# Mutating a nanobody against a nitroreductase

The target is a nitroreductase from Pseudonocardiaceae: MYRTVLEVVGTNDDEYVVVAGLGAGADWFRNIQARPPVEVIVGRCRFPAEHRVLGEDEAVAVIAGYEHRNRLAGPLVRFALGKLLGWRYDGSDLARRRMAIQLPLVGLRPRS

The starting nanobody is: QVQLVESGGGLVQAGGSLRLSCAASGFTIDNGYSHWYRQAPGKEREWVAAINDDGSSTHYADSVKGRFTISRDNAKNTVYLQMNSLKPEDTAVYYCNVITYGDSGTYGNYWGQGTQVTVSS

Predicted structure:
Amino acid sequence: MYRTVLEVVGTNDDEYVVVAGLGAGADWFRNIQARPPVEVIVGRCRFPAEHRVLGEDEAVAVIAGYEHRNRLAGPLVRFALGKLLGWRYDGSDLARRRMAIQLPLVGLRPRS
Amino acid sequence: QVQLVESGGGLVQAGGSLRLSCAASGFTIDNGYSHWYRQAPGKEREWVAAINDDGSSTHYADSVKGRFTISRDNAKNTVYLQMNSLKPEDTAVYYCNVITYGDSGTYGNYWGQGTQVTVSS
């Protein structure tokens, strides 16, 4: 059994959005593409999930929302994203769009 | 009720111009990214243009660059697409898309029903 902990960066209805990371997160994303269904635990809820990769425009908006919610720690957030990405993340729309291409955002929602 | 409604489509001769409007109701476009997409019969939907949350950044597909301009008017809660130098290959249903974000971590993804643009040669 493979388990990983992921930060939720946005929600829409019953869908939880996470970032396919470069480190341990990269392997998890390959694994769920090969072996659905995946089980997700959020708080006290446990459900079998299906996944989708967010489109670029959707991902950019979700990333912008994450930065907006964390704006009080903005410089720290941008520095941390830069370390994760391997280049200077300045919070511009071009940087955000480049991030969305490099680190796909994945939506997880209950399988009907 | 939450809605996006496109208008301004129609029949136009090649070389002509049209201006599409996309009016939002039930939510504001202020904290949102706005996009235009189009879909011709028998083809996949393709992205056309994007404008960021405050209008400071715009992006265009190569096929429309220099001919189309996306804009927004937050006071009117409306997104626009000015289409100049129209070609027959621009014939499609044009869709407005707005993706919003907020303090709660919830985002919205809204689509209009589309407006037909037909460019005759």
């Amino acid at each position: 059994m493979y388990r990983t902990v992921l930060e939720v960066v946005g929600t829409n209805d019953d869908e939880y959005v996470v970032v396919a990371g470069l480190g341990a997160g990269a392997d998890w994303f390959r694994n769920i593409q090969a072996r659905p269904p995946v089980e997700v635990i959020v708080g006290r809820c446990r459900f079998p999930a299906e996944h989708r990769v967010l489109g670029e425009d959707e991902a950019v908006a979700v990333i912008a929302g994450y930065e907006h919610r964390n704006r009080l720690a903005g410089p720290l957030v941008r520095f941390a994203l830069g370390k994760l990405l391997g280049w200077r993340y300045d919070g511009s729309d071009l940087a955000r769009r480049r991030m969305a291409i490099q680190l796909p955002l994945v939506g997880l929602r209950p399988r009907s | 009720q939450v809605q996006l409604v496109e208008s301004g489509g129609g029949l136009v001769q090649a070389g002509g111009s049209l201006r599409l409007s996309c009016a939002a109701s039930g939510f504001t476009i202020d904290n949102g990214y706005s996009h235009w997409y189009r879909q011709a019969p028998g083809k996949e939907r393709e992205w056309v243009a994007a404008i960021n949350d405050d209008g400071s950044s715009t992006h265009y597909a190569d096929s429309v660059k220099g001919r189309f301009t996306i804009s927004r008017d937050n006071a009117k809660n409306t997104v626009y697409l000015q289409m100049n130098s129209l070609k027959p290959e621009d014939t499609a249903v044009y869709y407005c898309n707005v993706i919003t974000y907020g303090d709660s971590g919830t985002y919205g993804n809204y689509w209009g029903q589309g407006t037909q643009v037909t460019v005759s040669s």

Residues are numbered sequentially along each chain, without antibody numbering, and belong to the binder unless marked as the target's. All structures and effects are computed predictions, not measurements.

The site centres on a target helix running from D57 to R69, flanked by target residues G10 to V17 and a second helix bearing D93 and R96. Y33 in CDR1 and I99 and Y101 in CDR3 lie against the central helix, while CDR2 meets target D93. Further along CDR3, G105 and Y107 pair with the backbone of target T11. The starting design is the first lead.

## 1. Y33F/Y107D

Once Y33F/Y107D is made, the binder is predicted to grip far more loosely than the current lead. No reliable pose emerges. Phenylalanine lacks the hydroxyl with which Y33 can hydrogen-bond to target D93 and R96. Aspartate replaces a ring that touches six target residues and would bring negative charge near target E58. Either change could be responsible.

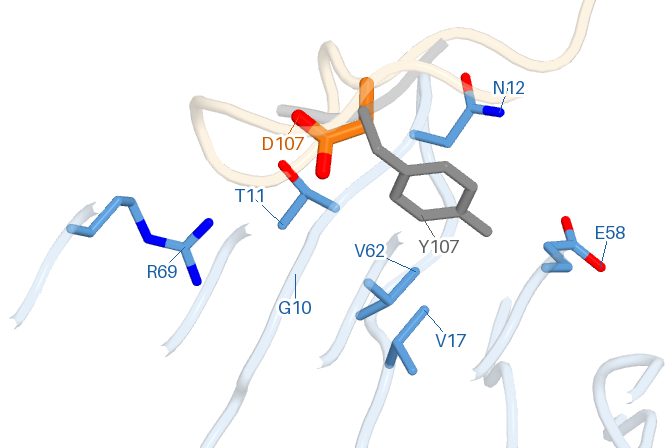
Y107D overlaid on the lead's pose near target T11, E58 and V62, with the old side chain gray, the new one orange and target residues blue. Each close-up shows one of several predicted models, with close polar atoms joined by dashes; a bond that most other predictions lack is treated as absent in the text.

## 2. H59F/S104I

After H59F/S104I, predicted affinity is lower. In CDR2, F59 adds target D93 to the histidine's contact with target L94, while CDR3 position 104 still only grazes target R69. Elsewhere, D103 loses its salt bridge to target R71, and Y107 its contacts with target G10 and hydrogen bond to target E58. These losses may outweigh the added packing.

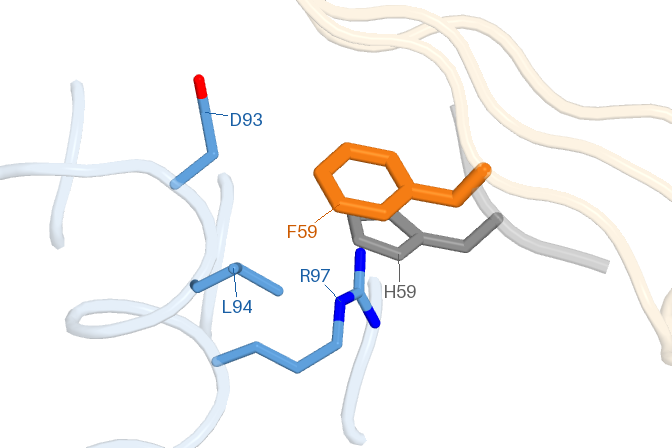
H59F beside target D93, L94 and R97.

## 3. Y107I

The Y107I variant's modelled grip is far looser than before, with no dependable pose. Tyrosine packs against target residues including V17 and V62 and hydrogen-bonds to target E15, R52 and E58. Isoleucine is shorter, branched and unable to make side-chain hydrogen bonds, so hydrophobicity alone appears insufficient here.

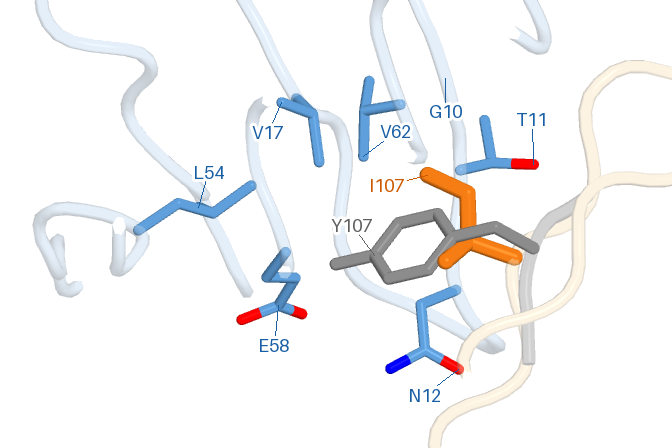
Y107I among target T11, V17, E58 and V62.

## 4. G102D/Y107H

The G102D/Y107H variant is set aside, as it is predicted to bind worse. H107 keeps the backbone pairing with target T11 and a hydrogen bond to target E58, but no longer reaches target G10, E15, V17 or R52. T106 and N109 also lose hydrogen bonds. The smaller ring probably underfills the site, although D102, still marginal to target R69 in CDR3, may contribute.

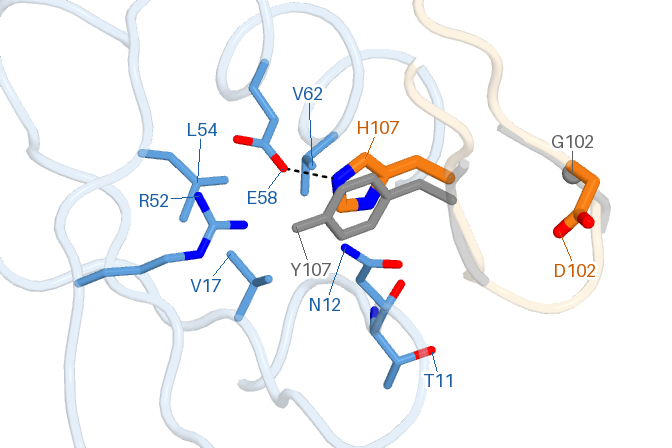
G102D/Y107H, shown with target T11, N12, E58 and V62.

## 5. D30S/T106S

Between D30S/T106S and the current lead, predicted binding is about tied. CDR1 position 30 has no stable target contact either way. S106 loses the threonine's hydrogen bond to target T11, and Y107 slips off target G10, suggesting that both contacts are dispensable.

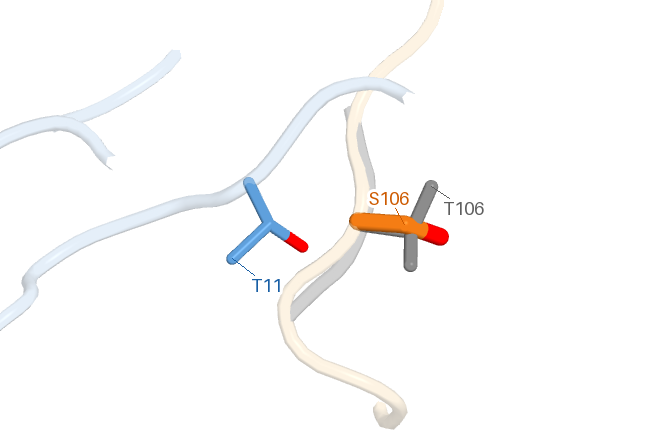
T106S next to target T11.

## 6. G102N

Following G102N, the target is predicted to be bound better, and this variant becomes the current lead. Asparagine, like glycine, only brushes target R69. Meanwhile H59 gains a hydrogen bond to target D93, as N52 loses its contacts and Y33 its packing there. The contacts do not clearly explain the gain; replacing a flexible glycine may steady CDR3.

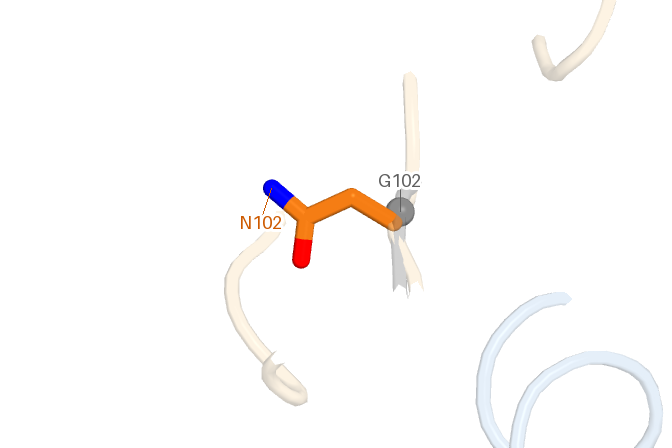
G102N, with no target residue close enough to draw.

## 7. G32A/S104D

Once G32A/S104D is made, the binder is expected to grip more tightly, and both mutations enter the lead. A32 in CDR1 makes no lasting target contact, and D104 remains marginal to target R69. N52 regains packing on target D93, while Y107 loses its bond to target E15. Alanine may stiffen its loop, or aspartate may favor the nearby positive charge; the effects cannot be separated.

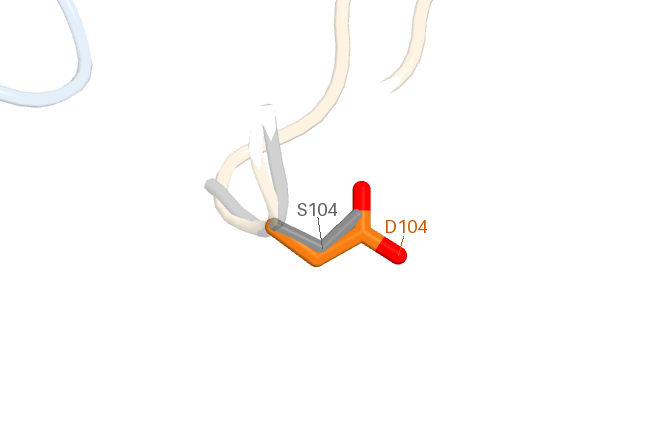
S104D, with no target residue within drawing range.

## 8. S34A

After S34A, computed affinity is about the same, so the lead stands. Neither side chain at this CDR1 position engages the target consistently, and N52 loses its packing on target D93 without evident cost.

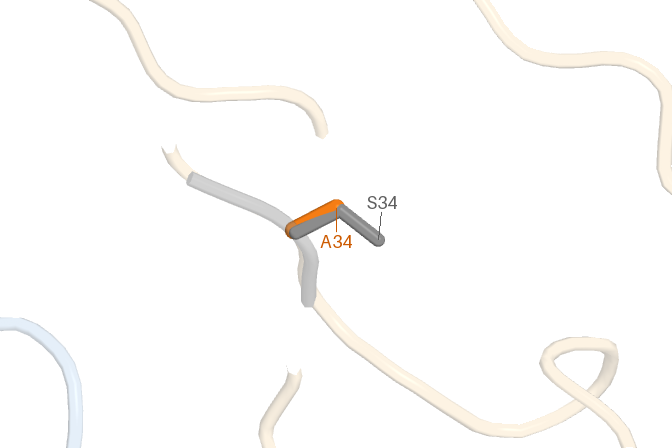
S34A, with no target residue near enough to show.

## 9. Y33W/Y101F/D103W/Y107Q

The Y33W/Y101F/D103W/Y107Q variant's predicted grip is far looser than before, and its pose is uncertain. W33 enlarges a ring seated on target V60, A61 and A64, F101 drops a hydroxyl, W103 removes the charge paired with target R71, and Q107 gives up an aromatic ring. Other substitutions at 107 make Q107 a suspect, but no single cause is isolated.

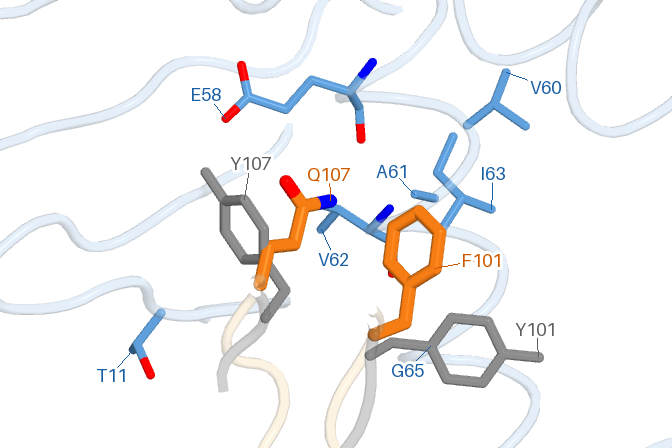
Y107Q and Y101F overlaid on the lead's pose near target T11, E58, V62 and G65.

## 10. T106S

The T106S variant brings no predicted gain or loss, and the lead is unchanged. By now T106 itself only skims target T11, as does serine, so the threonine's methyl group appears unnecessary.

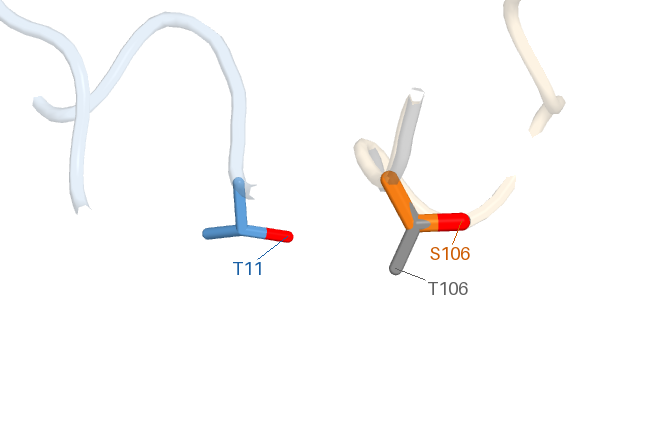
T106S alongside target T11.

## 11. N31L/A50L/D103S/G108R

Comparing N31L/A50L/D103S/G108R with the current lead gives a predicted draw, and the lead stays. L31 in CDR1 now packs against target H68, while L50 in CDR2 remains peripheral to target R97. R108 in CDR3 gains a hydrogen bond to target N12 and a salt bridge to target D13, but S103 gives up the aspartate's bonds to target H68 and R71. With further contacts shifting elsewhere, gains and losses may cancel.

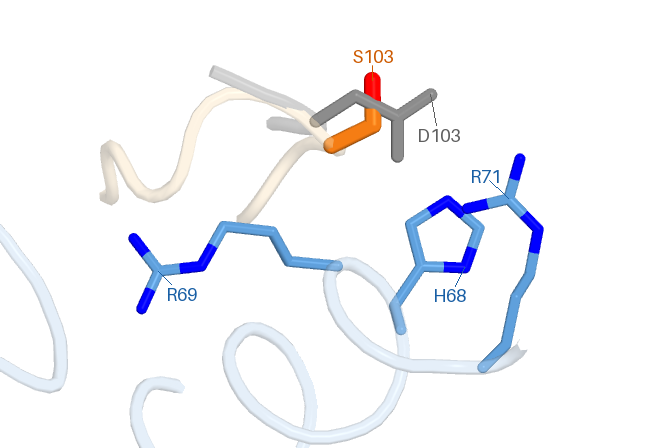
D103S near target H68, R69 and R71.

## 12. N52R

Following N52R, the target is predicted to be bound far worse. This CDR2 arginine still packs against target D93, but brings its positive charge close to target R96, and S57 loses its contact with target D93. Repulsion is the likely cause: an acidic partner need not welcome arginine when it has a basic neighbour.

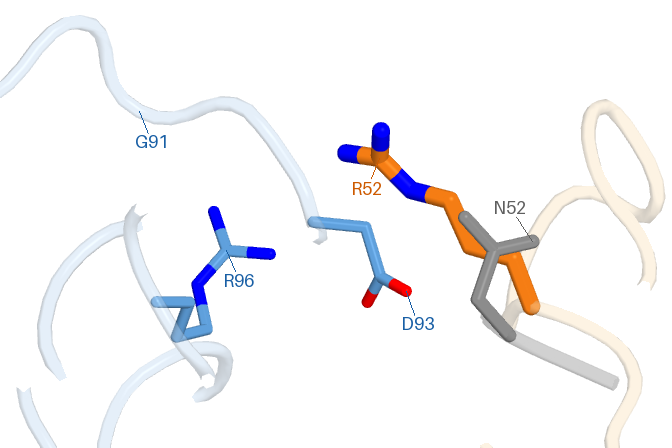
N52R near target G91, D93 and R96.

## 13. I29L/T106S

Once I29L/T106S is made, the binder is expected to grip about as tightly as the current lead, which is retained. CDR1 position 29 makes no regular target contact, and position 106 stays at the fringe of target T11. Y107 again leaves target G10 without apparent penalty.

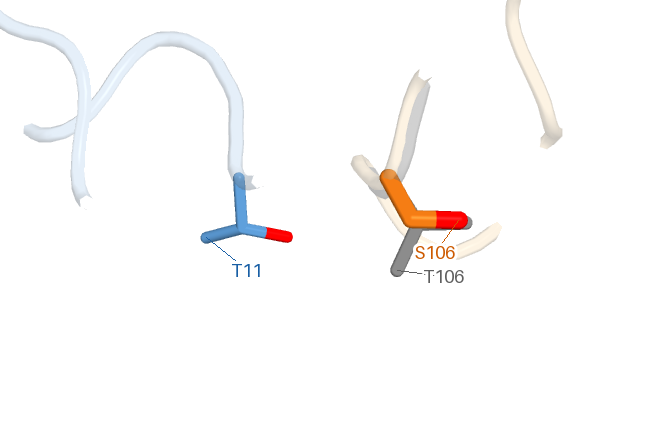
T106S beside target T11.

## 14. Y107W

After Y107W, predicted affinity is far lower, and no credible pose is found. Tryptophan is aromatic, but bulkier and without the hydroxyl available to target E58. Together with isoleucine and histidine, it suggests that this site selects for tyrosine's particular shape and polarity.

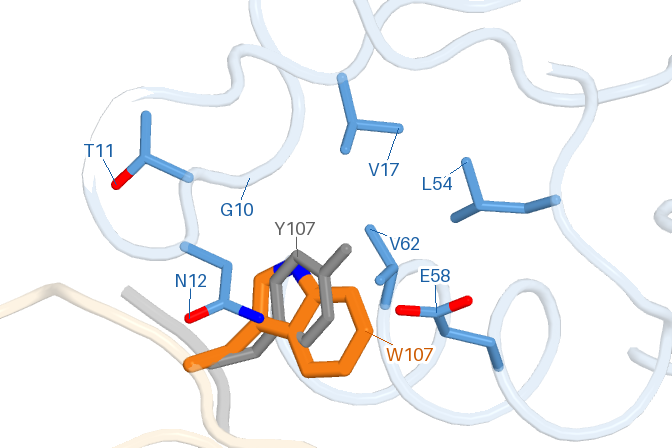
Y107W among target T11, V17, E58 and V62.

## 15. I29L/T100R/N102R/T106S

The I29L/T100R/N102R/T106S variant's modelled grip is tighter than before, and all four mutations are carried forward. Since I29L/T106S alone is neutral, the gain probably involves one or both CDR3 arginines. Neither holds a steady target contact, and Y107 loses target G10, so the contacts offer no explanation. Altered loop shape or longer-range attraction to acidic target residues is possible.

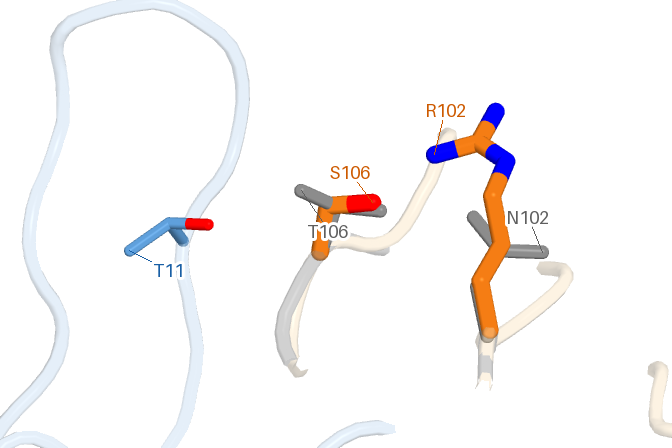
T106S and N102R, shown with target T11.

## 16. Y101R/S106N

The Y101R/S106N variant is dropped, being predicted to bind far worse, with no trustworthy pose. Y101 lies against target A64, G65 and H68; arginine replaces its flat ring with a flexible cation near target R69. That seems the likelier cause, though N106 could also disturb the loop beside target T11.

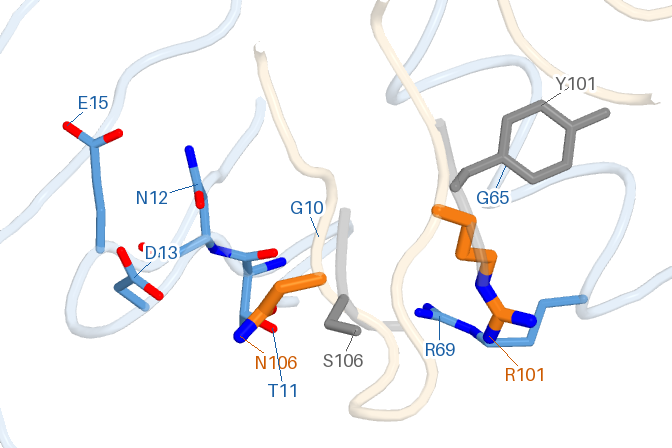
Y101R and S106N overlaid on the lead's pose near target T11, G65 and R69.

## 17. Y33G/H35G/I99V/G105Y

For Y33G/H35G/I99V/G105Y against the current lead, a large predicted advantage goes to the lead. The variant has no well-defined pose. The glycines strip Y33 from the central helix and CDR1's H35 from target D57, while V99 shortens a side chain covering target D57, E58 and A61. Y105 adds bulk where the backbone pairs with target T11. Any of these could contribute.

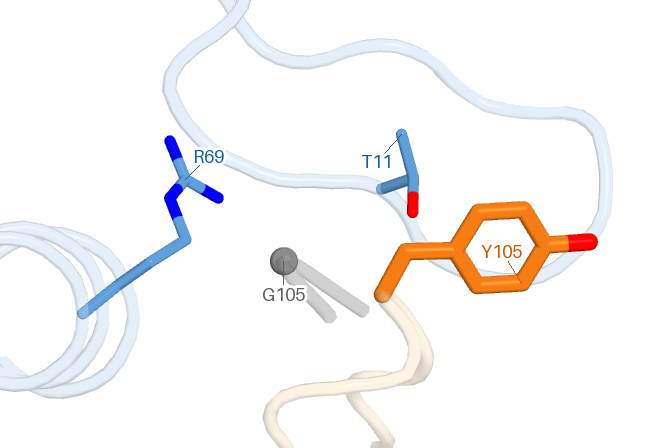
G105Y overlaid on the lead's pose near target T11 and R69.

## The resulting design

The best design is variant 15: QVQLVESGGGLVQAGGSLRLSCAASGFTLDNAYSHWYRQAPGKEREWVAAINDDGSSTHYADSVKGRFTISRDNAKNTVYLQMNSLKPEDTAVYYCNVIRYRDDGSYGNYWGQGTQVTVSS

It differs from the start by I29L/G32A/T100R/G102R/S104D/T106S and is predicted to bind far better, with a confidently modelled interface.

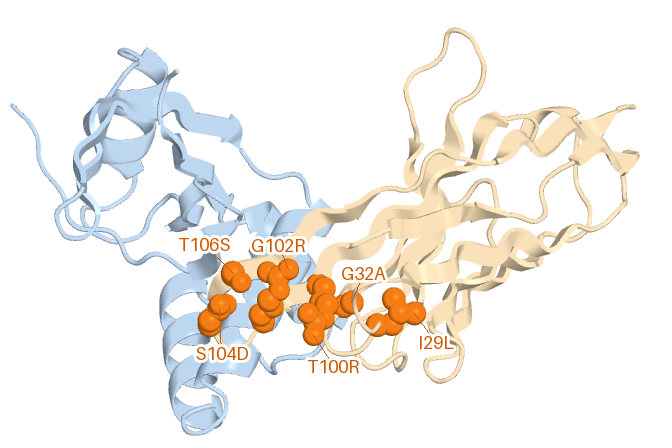
The whole final complex, with the target pale blue, the binder pale orange and mutated side chains as orange spheres.

## What this target wants

The predictions most clearly favor tyrosine at 107, packed against target V17 and V62 and hydrogen-bonded to target E58, with its backbone and that of G105 paired to target T11. They also favor keeping the rings of Y33 and Y101 and the aliphatic I99 on the central helix, although these are only changed in combinations.

Polar partners complete the modelled interface: H35 and framework Y37 at target D57, Y33 and H59 at target D93, and D103 at target H68 and R71, though a variant lacking D103 holds level.

The predicted gains come from positions with little direct contact: asparagine at 102, then A32 with D104, then the set containing R100 and R102. Positions 29, 30, 34 and 106 tolerate the modest changes seen in the neutral variants. The predictions disfavor replacing Y107, placing positive charge at 52 beside target R96, and altering several core contacts at once.